# Minibinder variants against a Bacillaceae thiamine-binding domain protein

The target is a thiamine-binding protein domain-containing protein from Bacillaceae.

Target sequence: MSTVLAGIQLLPNLKEDHTGGMIDHSLQLVEKSGLRYEVGPLETVVEGDLDSVMSLIQSIQEDAIQTGADELLSHVKIHYRKDGVSFEDKK

Starting binder sequence: SEERYRRIMARLERLFAEADELGDSLLRRMKRVLREQFAAAKAELDEIEASGLSEAKKEYKRRNLLDEMEDSLDLVEYVIDMVRRRQ

Folding the sequences together gives this model.
Amino acid sequence: MSTVLAGIQLLPNLKEDHTGGMIDHSLQLVEKSGLRYEVGPLETVVEGDLDSVMSLIQSIQEDAIQTGADELLSHVKIHYRKDGVSFEDKK
Amino acid sequence: SEERYRRIMARLERLFAEADELGDSLLRRMKRVLREQFAAAKAELDEIEASGLSEAKKEYKRRNLLDEMEDSLDLVEYVIDMVRRRQ
């Protein structure tokens, strides 16, 4: 099974604190997912199989709305290779 | 690199001025979030420069971070265009 890296950045209309391009509540969802992740200043990068990563992205967007966002612009970059991409492949 | 960063910051300020003229609530919130994110990005650019990494790795990390900053500005510009079409 091939792993992907996904960079996730949320631009919500919320007042809540943001860390790594995410609402702090959403980072808890990343942590609970069990997927490996790294927090950057503009985005959080997650590593996992495509299905798990896509499900997590969906949950994060739904969480932002349930947390009180009226509108959310999400920027997601997925690095997908036939033989997989992992954090160990980063320079 | 430093020149690219300054061009990005100049673009940010232009887009923020446009957002302020429109008075849209989403744009106001995005402006606050991006100010925080770009401050954190600047801090990371400084850490990269001060690091013991090879020059090749520094350039790679700087380019990636500057690319991410420009991508964020493209998203703000997209929202500005959408708001203008509604007005």
């Amino acid at each position: 099974m091939s792993t992907v890296l996904a960079g996730i950045q949320l631009l919500p209309n919320l007042k809540e604190d943001h860390t790594g391009g995410m609402i702090d509540h959403s980072l808890q969802l990343v942590e609970k997912s069990g997927l490996r992740y790294e927090v950057g200043p503009l985005e959080t990068v997650v590593e996992g199989d495509l299905d798990s990563v896509m499900s997590l992205i969906q949950s994060i967007q739904e969480d932002a709305i349930q947390t009180g966002a009226d509108e959310l612009l999400s920027h997601v970059k997925i690095h997908y290779r036939k033989d997989g991409v992992s954090f160990e492949d980063k320079k | 690199s430093e020149e690219r960063y300054r061009r990005i910051m100049a673009r940010l300020e232009r887009l923020f001025a446009e957002a302020d003229e429109l008075g849209d609530s989403l744009l106001r919130r995005m402006k606050r979030v991006l100010r925080e994110q770009f401050a954190a990005a600047k801090a990371e650019l400084d850490e990269i420069e001060a690091s013991g990494l090879s020059e090749a790795k520094k350039e790679y990390k700087r380019r990636n971070l500057l690319d991410e900053m420009e991508d964020s500005l493209d998203l703000v510009e997209y929202v500005i265009d959408m708001v203008r079409r509604r007005q």

All structures and outcomes here are computed, not measured by experiment.

Trial 1. Changing the binder's arginine 29 to proline, phenylalanine 38 to methionine and alanine 40 to isoleucine leaves predicted binding about the same. On the binder's second helix, Pro29 settles against target Leu14 and Ile40 against target Pro41, while Met38 gives up the phenylalanine's contact with target Leu42. These changes may offset one another. The starting design remains the parent, the best design so far and the basis of the next trial.

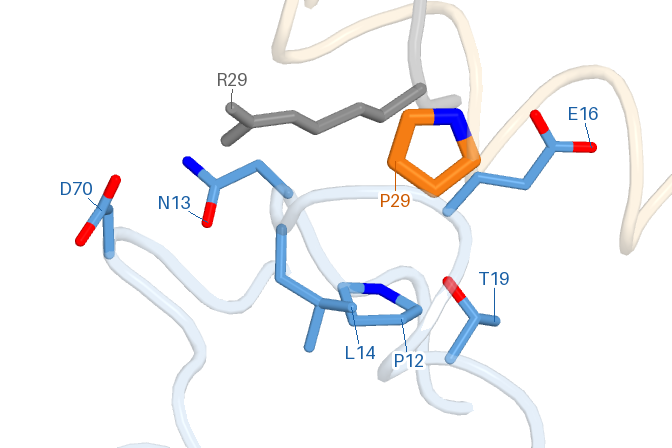
Arginine 29 to proline near target Pro12, Asn13 and Leu14, with the old side chain gray, the new one orange and target residues blue. Only one of the repeated predictions is pictured each time, with dashes for its possible hydrogen bonds; the description keeps to bonds found in a majority of the models.

Trial 2. Glutamate 44 to aspartate, leucine 65 to glycine and leucine 75 to tyrosine make no appreciable difference in silico and are not kept. On the binder's third helix, Tyr75 retains the leucine's contacts with target Leu11, Leu73 and His75 and hydrogen-bonds to the backbone of Leu11 and Leu73. The shorter residues at 44 and 65 largely let go of target Pro41, possibly cancelling any benefit.

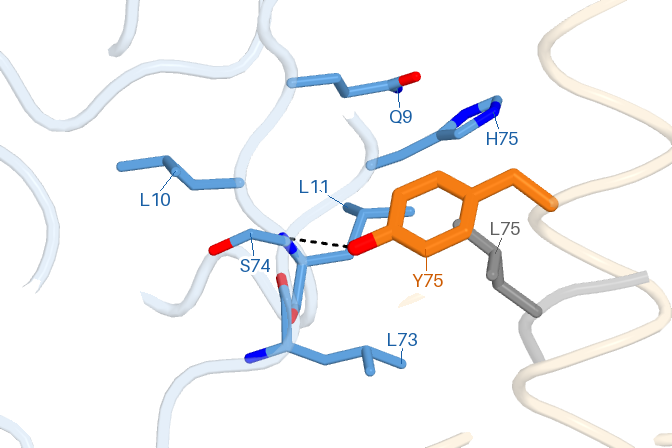
Leucine 75 to tyrosine, with target Gln9, Leu11, Leu73 and His75.

Trial 3. With arginine 29 to tyrosine, glutamine 37 to tryptophan and alanine 40 to tyrosine, the design is about as likely to bind, by the model, and the parent stays. The binder shifts, placing Tyr29 against target Thr19 and Ile23, and Trp37 and Tyr40 against target Pro41. This aromatic packing may compensate for the glutamine's lost hydrogen bond to target Gln9.

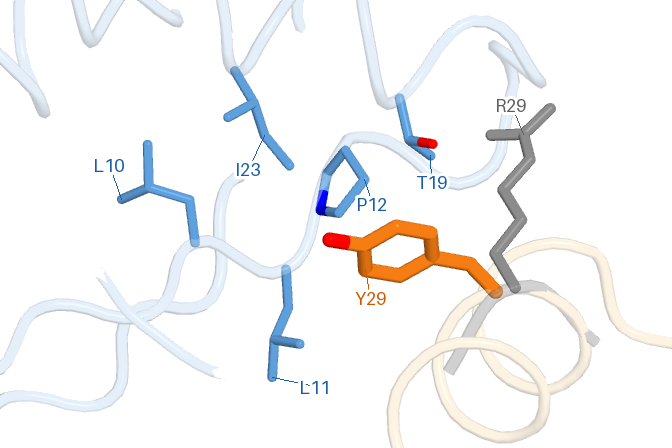
Arginine 29 to tyrosine near target Thr19 and Ile23, with the old binder laid onto the new pose.

Trial 4. Arginine 29 to asparagine, methionine 30 to isoleucine and leucine 75 to alanine give a large predicted gain and define the new parent. Where the arginine only grazes the target, Asn29 hydrogen-bonds to target Asn13 and the backbone of Leu14. Ile30 keeps the methionine's contact with target Leu11, and Ala75 draws back from the target's strands. A short amide matched to nearby polar groups is a plausible cause, although no edit is tested alone.

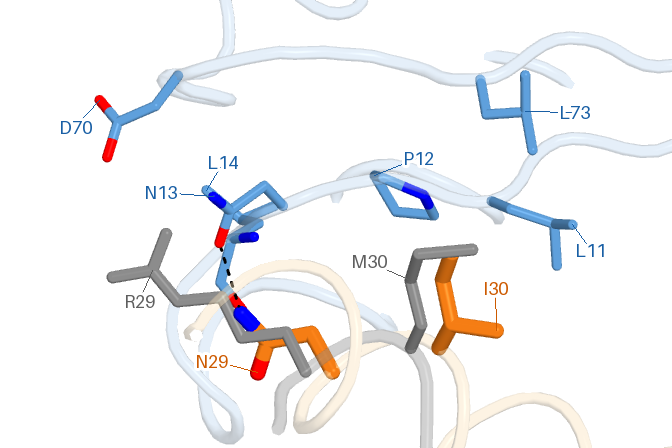
Arginine 29 to asparagine and methionine 30 to isoleucine, with target Leu11, Asn13 and Leu14.

Trial 5. Leucine 26 to phenylalanine, glutamine 37 to histidine and serine 72 to asparagine are predicted to weaken binding and are dropped. Phe26 adds contact with target Leu11 and Pro12, and Asn72 preserves the serine's hydrogen bond to target Gln9. However, His37 loses the glutamine's bond to Gln9, and binder Ser25 and Asn29 lose theirs to target Asn13. Asn29 finds other partners, apparently without making up the difference.

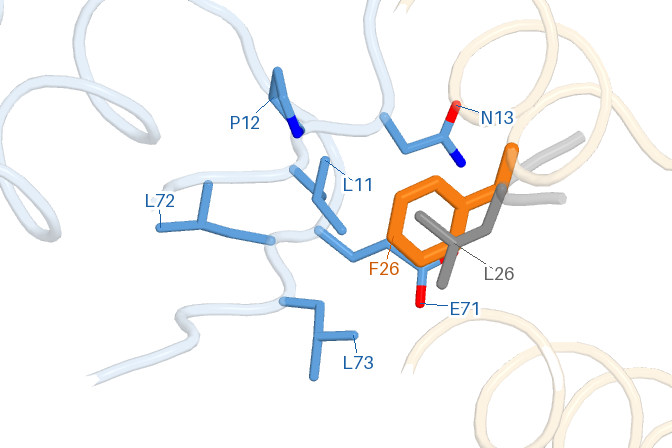
Leucine 26 to phenylalanine among target Leu11, Pro12, Asn13 and Glu71.

Trial 6. The variant with leucine 26 to methionine, aspartate 71 to threonine and alanine 75 to histidine underperforms the parent by a wide margin in silico. Met26 keeps the leucine's partners, and the new histidine lies against target Leu11, Leu73 and His75. Neutral Thr71 cannot keep the aspartate's salt bridge to target Lys77, and the hydrogen bonds to target Asn13 again disappear. The polar losses may outweigh the added packing.

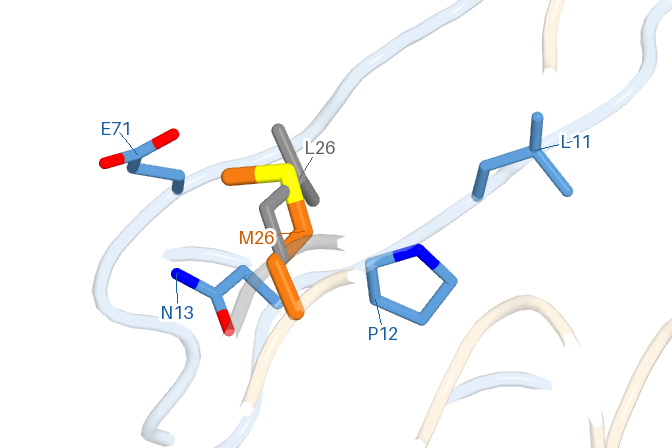
Leucine 26 to methionine beside target Asn13 and Glu71.

Trial 7. Valine 33 to isoleucine, glutamate 36 to arginine and asparagine 64 to aspartate are predicted to strengthen binding, and all are carried forward. One carbon larger than the loosely seated valine, Ile33 nestles against target Leu11, Pro12 and Thr19. Arg36 replaces an unengaged acid and forms a salt bridge with target Glu16, while Asp64 only brushes target Lys90. Better hydrophobic fit and complementary charge may both contribute.

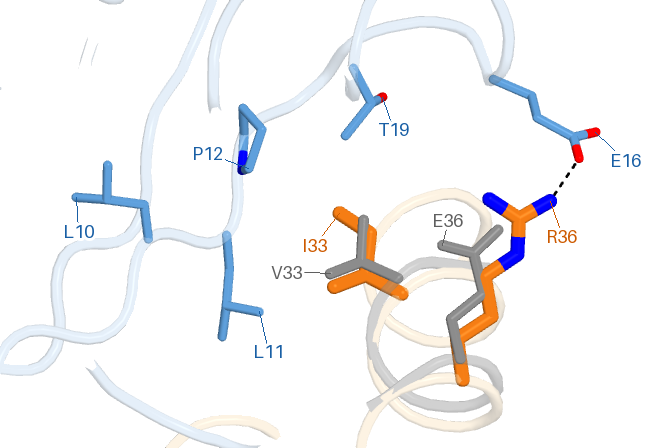
Valine 33 to isoleucine and glutamate 36 to arginine, with target Leu11, Pro12, Glu16 and Thr19.

Trial 8. Returning isoleucine 33 to valine while changing leucine 34 to methionine brings a predicted loss, so the parent stands. Val33 falls short of the isoleucine's packing against target Leu11, Pro12 and Thr19, and position 34 is marginal with either side chain. This supports a role for Ile33, although binder Arg86 also loses its salt bridge to target Glu71.

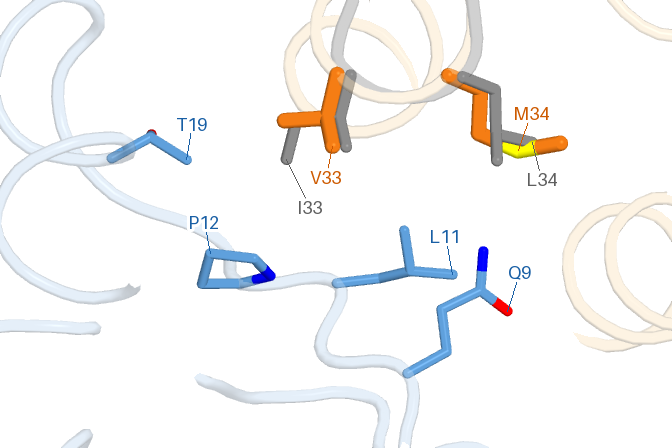
Isoleucine 33 to valine and leucine 34 to methionine, with target Leu11, Pro12 and Thr19.

Trial 9. Arginine 32 to alanine, isoleucine 33 to leucine and serine 72 to methionine make the design less likely to bind than the parent, by the model. Ala32 loses the arginine's packing against target Glu16 and its hydrogen bonds to target Thr19 and the Leu14 backbone. Leu33 trades target Leu11 and Pro12 for Ile23. Met72 touches target Gln9, but the hydrogen bonds to it from binder positions 72 and 37 are gone. Any of these could matter.

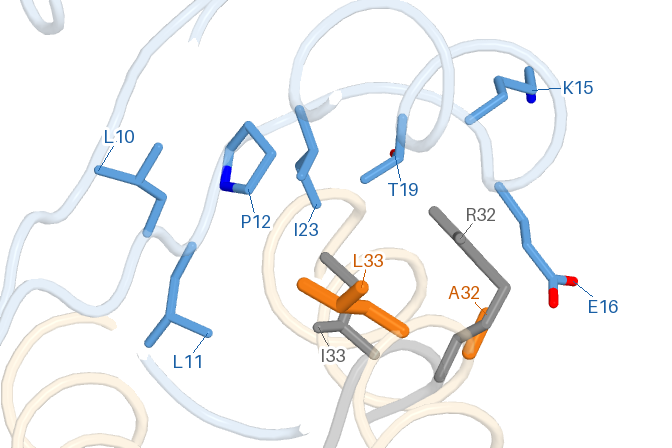
Isoleucine 33 to leucine and arginine 32 to alanine, with target Leu11, Glu16, Thr19 and Ile23.

Trial 10. Arginine 32 to glutamine, paired with leucine 65 to tyrosine, underperforms the parent in silico. Shorter and uncharged, Gln32 scarcely reaches target Glu16 and makes none of the arginine's hydrogen bonds. Tyr65 meets target Pro41 more fully than the leucine does, so the contacts suggest position 32 as the likelier cause.

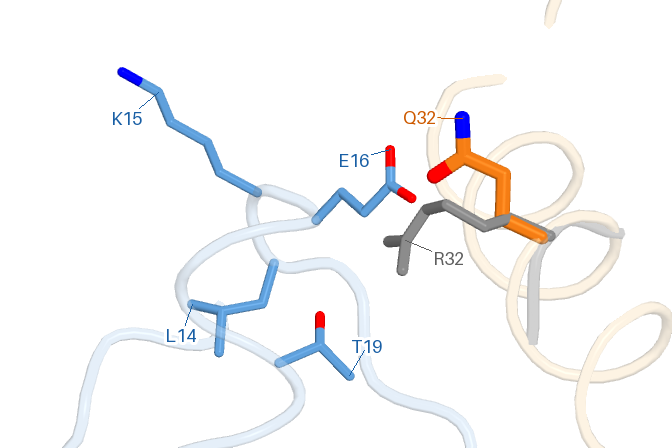
Arginine 32 to glutamine near target Leu14, Glu16 and Thr19.

Trial 11. Leucine 26 to glutamate, arginine 32 to aspartate and aspartate 71 to alanine produce a large predicted loss and are discarded. Glu26 exchanges packing against target Asn13 and Glu71 for a backbone hydrogen bond to Asn13, which loses its bonds to binder Ser25 and Asn29. Asp32 disengages, and Ala71 forfeits the salt bridge to target Lys77. The new acids probably suit the surroundings of target Glu16 and Glu71 poorly.

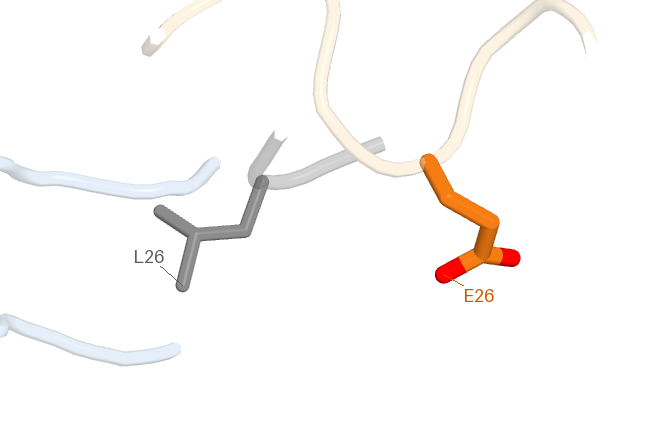
Leucine 26 to glutamate, with the old binder laid onto the new pose and no target residue near enough to draw.

Trial 12. With leucine 26 to asparagine, arginine 32 to histidine and aspartate 71 to glutamine, binding is predicted to be much weaker than the parent's. Asn26 adds a hydrogen bond to target Glu71. His32 stays against target Glu16 without the arginine's hydrogen bonds, and binder Gln71 reduces the salt bridge with target Lys77 to a hydrogen bond. So much survives that the contacts do not readily explain the size of the loss.

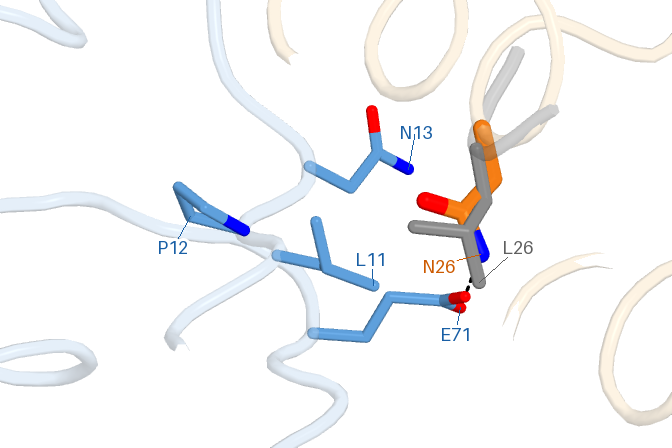
Leucine 26 to asparagine beside target Asn13 and Glu71.

Trial 13. Phenylalanine 38 to arginine, leucine 65 to glutamate and aspartate 71 to proline leave the design far less likely to bind than the parent, by the model. The binder cannot be placed reliably, so its new contacts are unknown. In the parent, Phe38 rests on target Leu42, Leu65 lies nearby and Asp71 pairs with target Lys77. Charges beside that hydrophobic patch, or a proline disrupting the third helix, could be responsible.

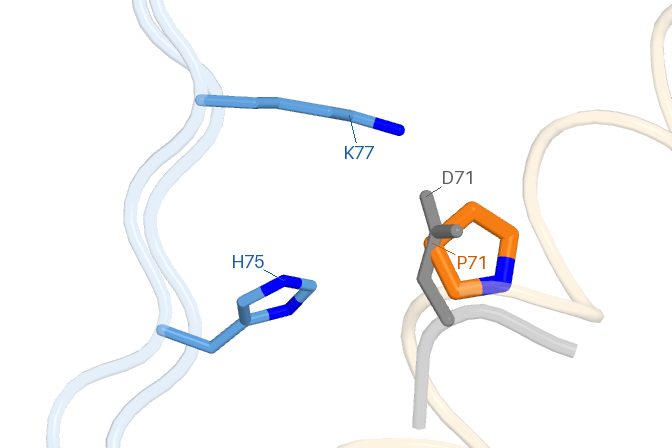
Aspartate 71 to proline, with target His75 and Lys77.

Trial 14. Leucine 26 to glutamate, glutamine 37 to phenylalanine and alanine 41 to valine amount to a predicted loss and are not retained. Glu26 puts a negative charge near target Glu71, where the leucine offers neutral packing. Phe37 and Val41 contact target Leu42 but leave Pro41, and the ring cannot reproduce the glutamine's hydrogen bond to target Gln9. Repulsion and lost contacts are both plausible causes.

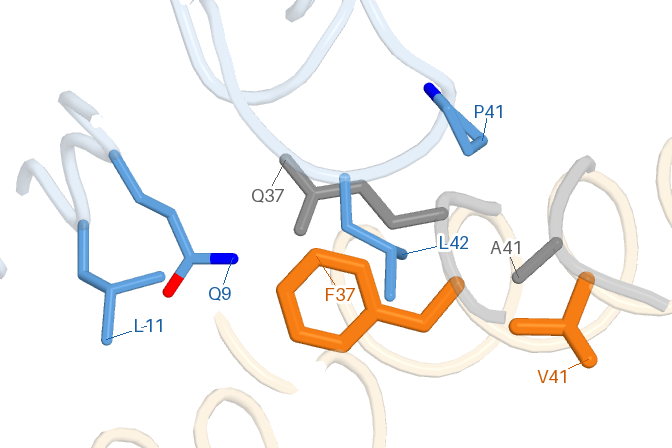
Glutamine 37 to phenylalanine and alanine 41 to valine, with target Gln9, Pro41 and Leu42.

Trial 15. Arginine 32 to asparagine, arginine 36 to asparagine and glutamine 37 to isoleucine are predicted to weaken binding greatly, leaving the parent in place. Neither asparagine holds onto the target, so the arginines' contacts around target Glu16 vanish, including the salt bridge. Ile37 keeps target Leu42 but loses Gln9 and Pro41. Removing this much of the second helix's polar contact probably explains the result.

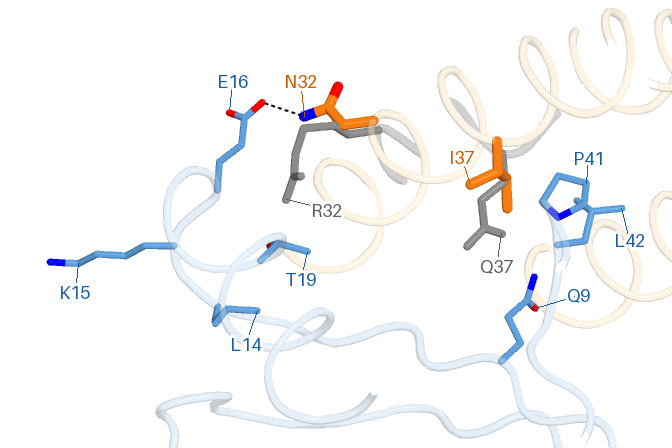
Glutamine 37 to isoleucine and arginine 32 to asparagine, with target Gln9, Glu16, Thr19 and Leu42.

Trial 16. Arginine 32 to leucine, aspartate 64 to glutamate and aspartate 71 to glutamate roughly match the parent in silico and are not adopted. Leu32 lacks the arginine's hydrogen bonds but still leans on target Glu16. Glu64 gains a salt bridge to target Lys90, and binder Glu71 keeps the one to target Lys77 while approaching the like-charged target Glu43. Nonpolar bulk may supply much of what position 32 needs.

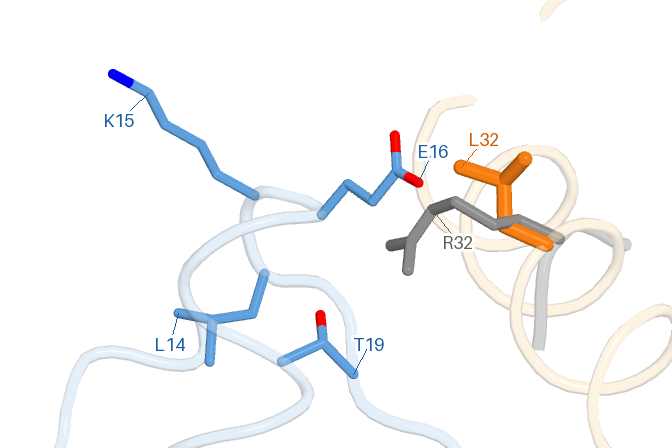
Arginine 32 to leucine near target Leu14, Glu16 and Thr19.

Trial 17. The variant with leucine 26 to phenylalanine and valine 79 to alanine outperforms the parent in silico and replaces it. Phe26 presents a broader surface to the same target residues, Asn13 and Glu71, while Ala79 retreats from target Leu73. Phe26 also appears in the predicted loss of trial 5, so any benefit depends on the accompanying edits; here binder Asn29 and Gln37 keep their hydrogen bonds. The contacts do not settle which edit helps.

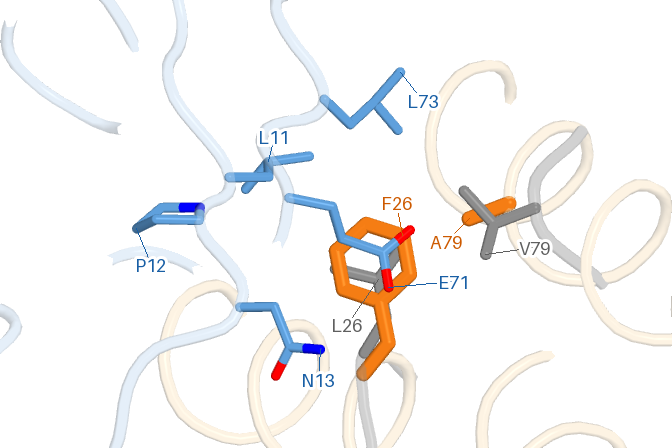
Leucine 26 to phenylalanine and valine 79 to alanine, with target Asn13, Glu71 and Leu73.

Trial 18. Phenylalanine 26 to arginine and glutamate 68 to arginine yield a large predicted loss and are set aside. Arg26 forms a salt bridge with target Glu71, and Arg68 turns a like-charge pairing with target Glu43 into another. But Arg68 also nears the positive target Lys77, and binder Asn29 and Arg32 lose hydrogen bonds to target Asn13 and Leu14, respectively. The new bridges seem insufficient to repay that disruption.

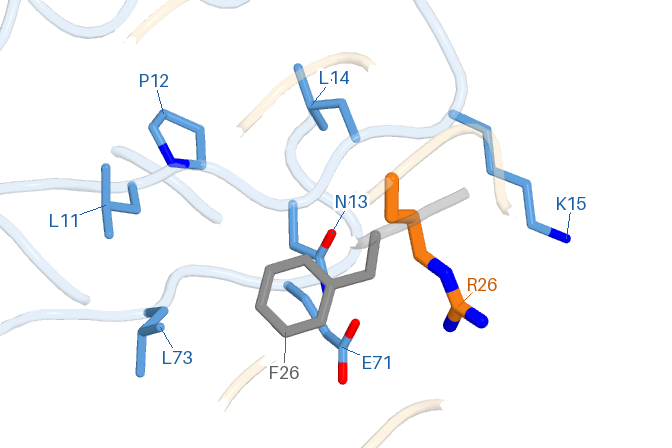
Phenylalanine 26 to arginine, with target Asn13, Leu14 and Glu71.

Trial 19. Arginine 32 to leucine and aspartate 71 to serine leave predicted binding essentially unchanged, and the parent is retained. Leu32 again keeps only the packing against target Glu16. Ser71 swaps the salt bridge to target Lys77 for hydrogen bonds to target His75, suggesting that the bridge can be replaced by a suitable polar contact.

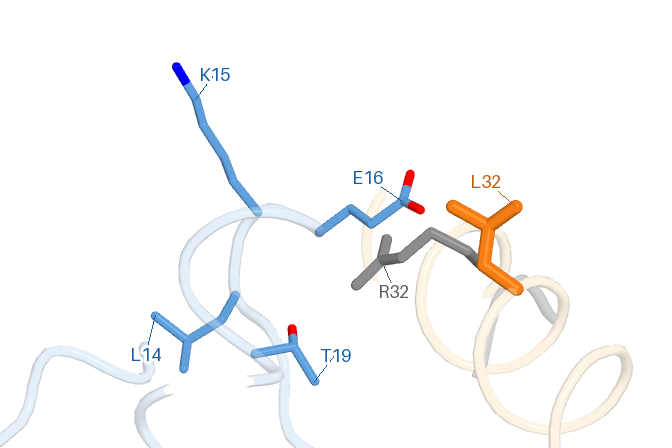
Arginine 32 to leucine alongside target Leu14, Lys15, Glu16 and Thr19.

The best design overall comes from trial 17 and shows a large predicted gain over the start. It carries Phe26, Asn29, Ile30, Ile33, Arg36, Asp64, Ala75 and Ala79, and its interface is modelled with confidence.

Final binder sequence: SEERYRRIMARLERLFAEADELGDSFLRNIKRILRRQFAAAKAELDEIEASGLSEAKKEYKRRDLLDEMEDSLDAVEYAIDMVRRRQ

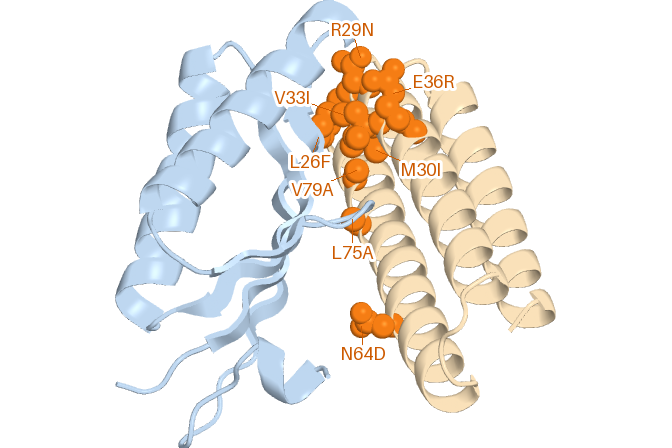
The final complex, with the target pale blue, the binder pale orange and side chains that differ from the start as orange spheres.

On the binder's second helix, the predictions favor hydrophobic packing interleaved with well-placed polar groups. Phe26 covers target Asn13 and Glu71, isoleucines at 30 and 33 meet target Leu11, and the short amide of Asn29 bonds to target Asn13 and the Leu14 backbone. Around target Glu16, they favor arginine at binder position 36 and either arginine or leucine at 32. Binder Gln37 and Ser72 supply hydrogen bonds to target Gln9, while nonpolar Phe38, Ala41, Leu65 and Met69 cover the target's Pro41 and Leu42 loop.

On the third helix, the predictions accept aspartate or glutamate at 71 facing target Lys77, or serine bonding to target His75. Alanine suffices at binder positions 75 and 79, although tyrosine at 75 is also tolerated in the starting design.

The predictions argue against charge at binder position 26, short polar residues at 32 and 36, valine or leucine in place of Ile33, and proline within the third helix. Every variant that breaks the bond from binder Asn29 to target Asn13 is a predicted loss, even when it adds salt bridges. Because the edits come in groups, these preferences are firmer as a combination than as rules for single residues.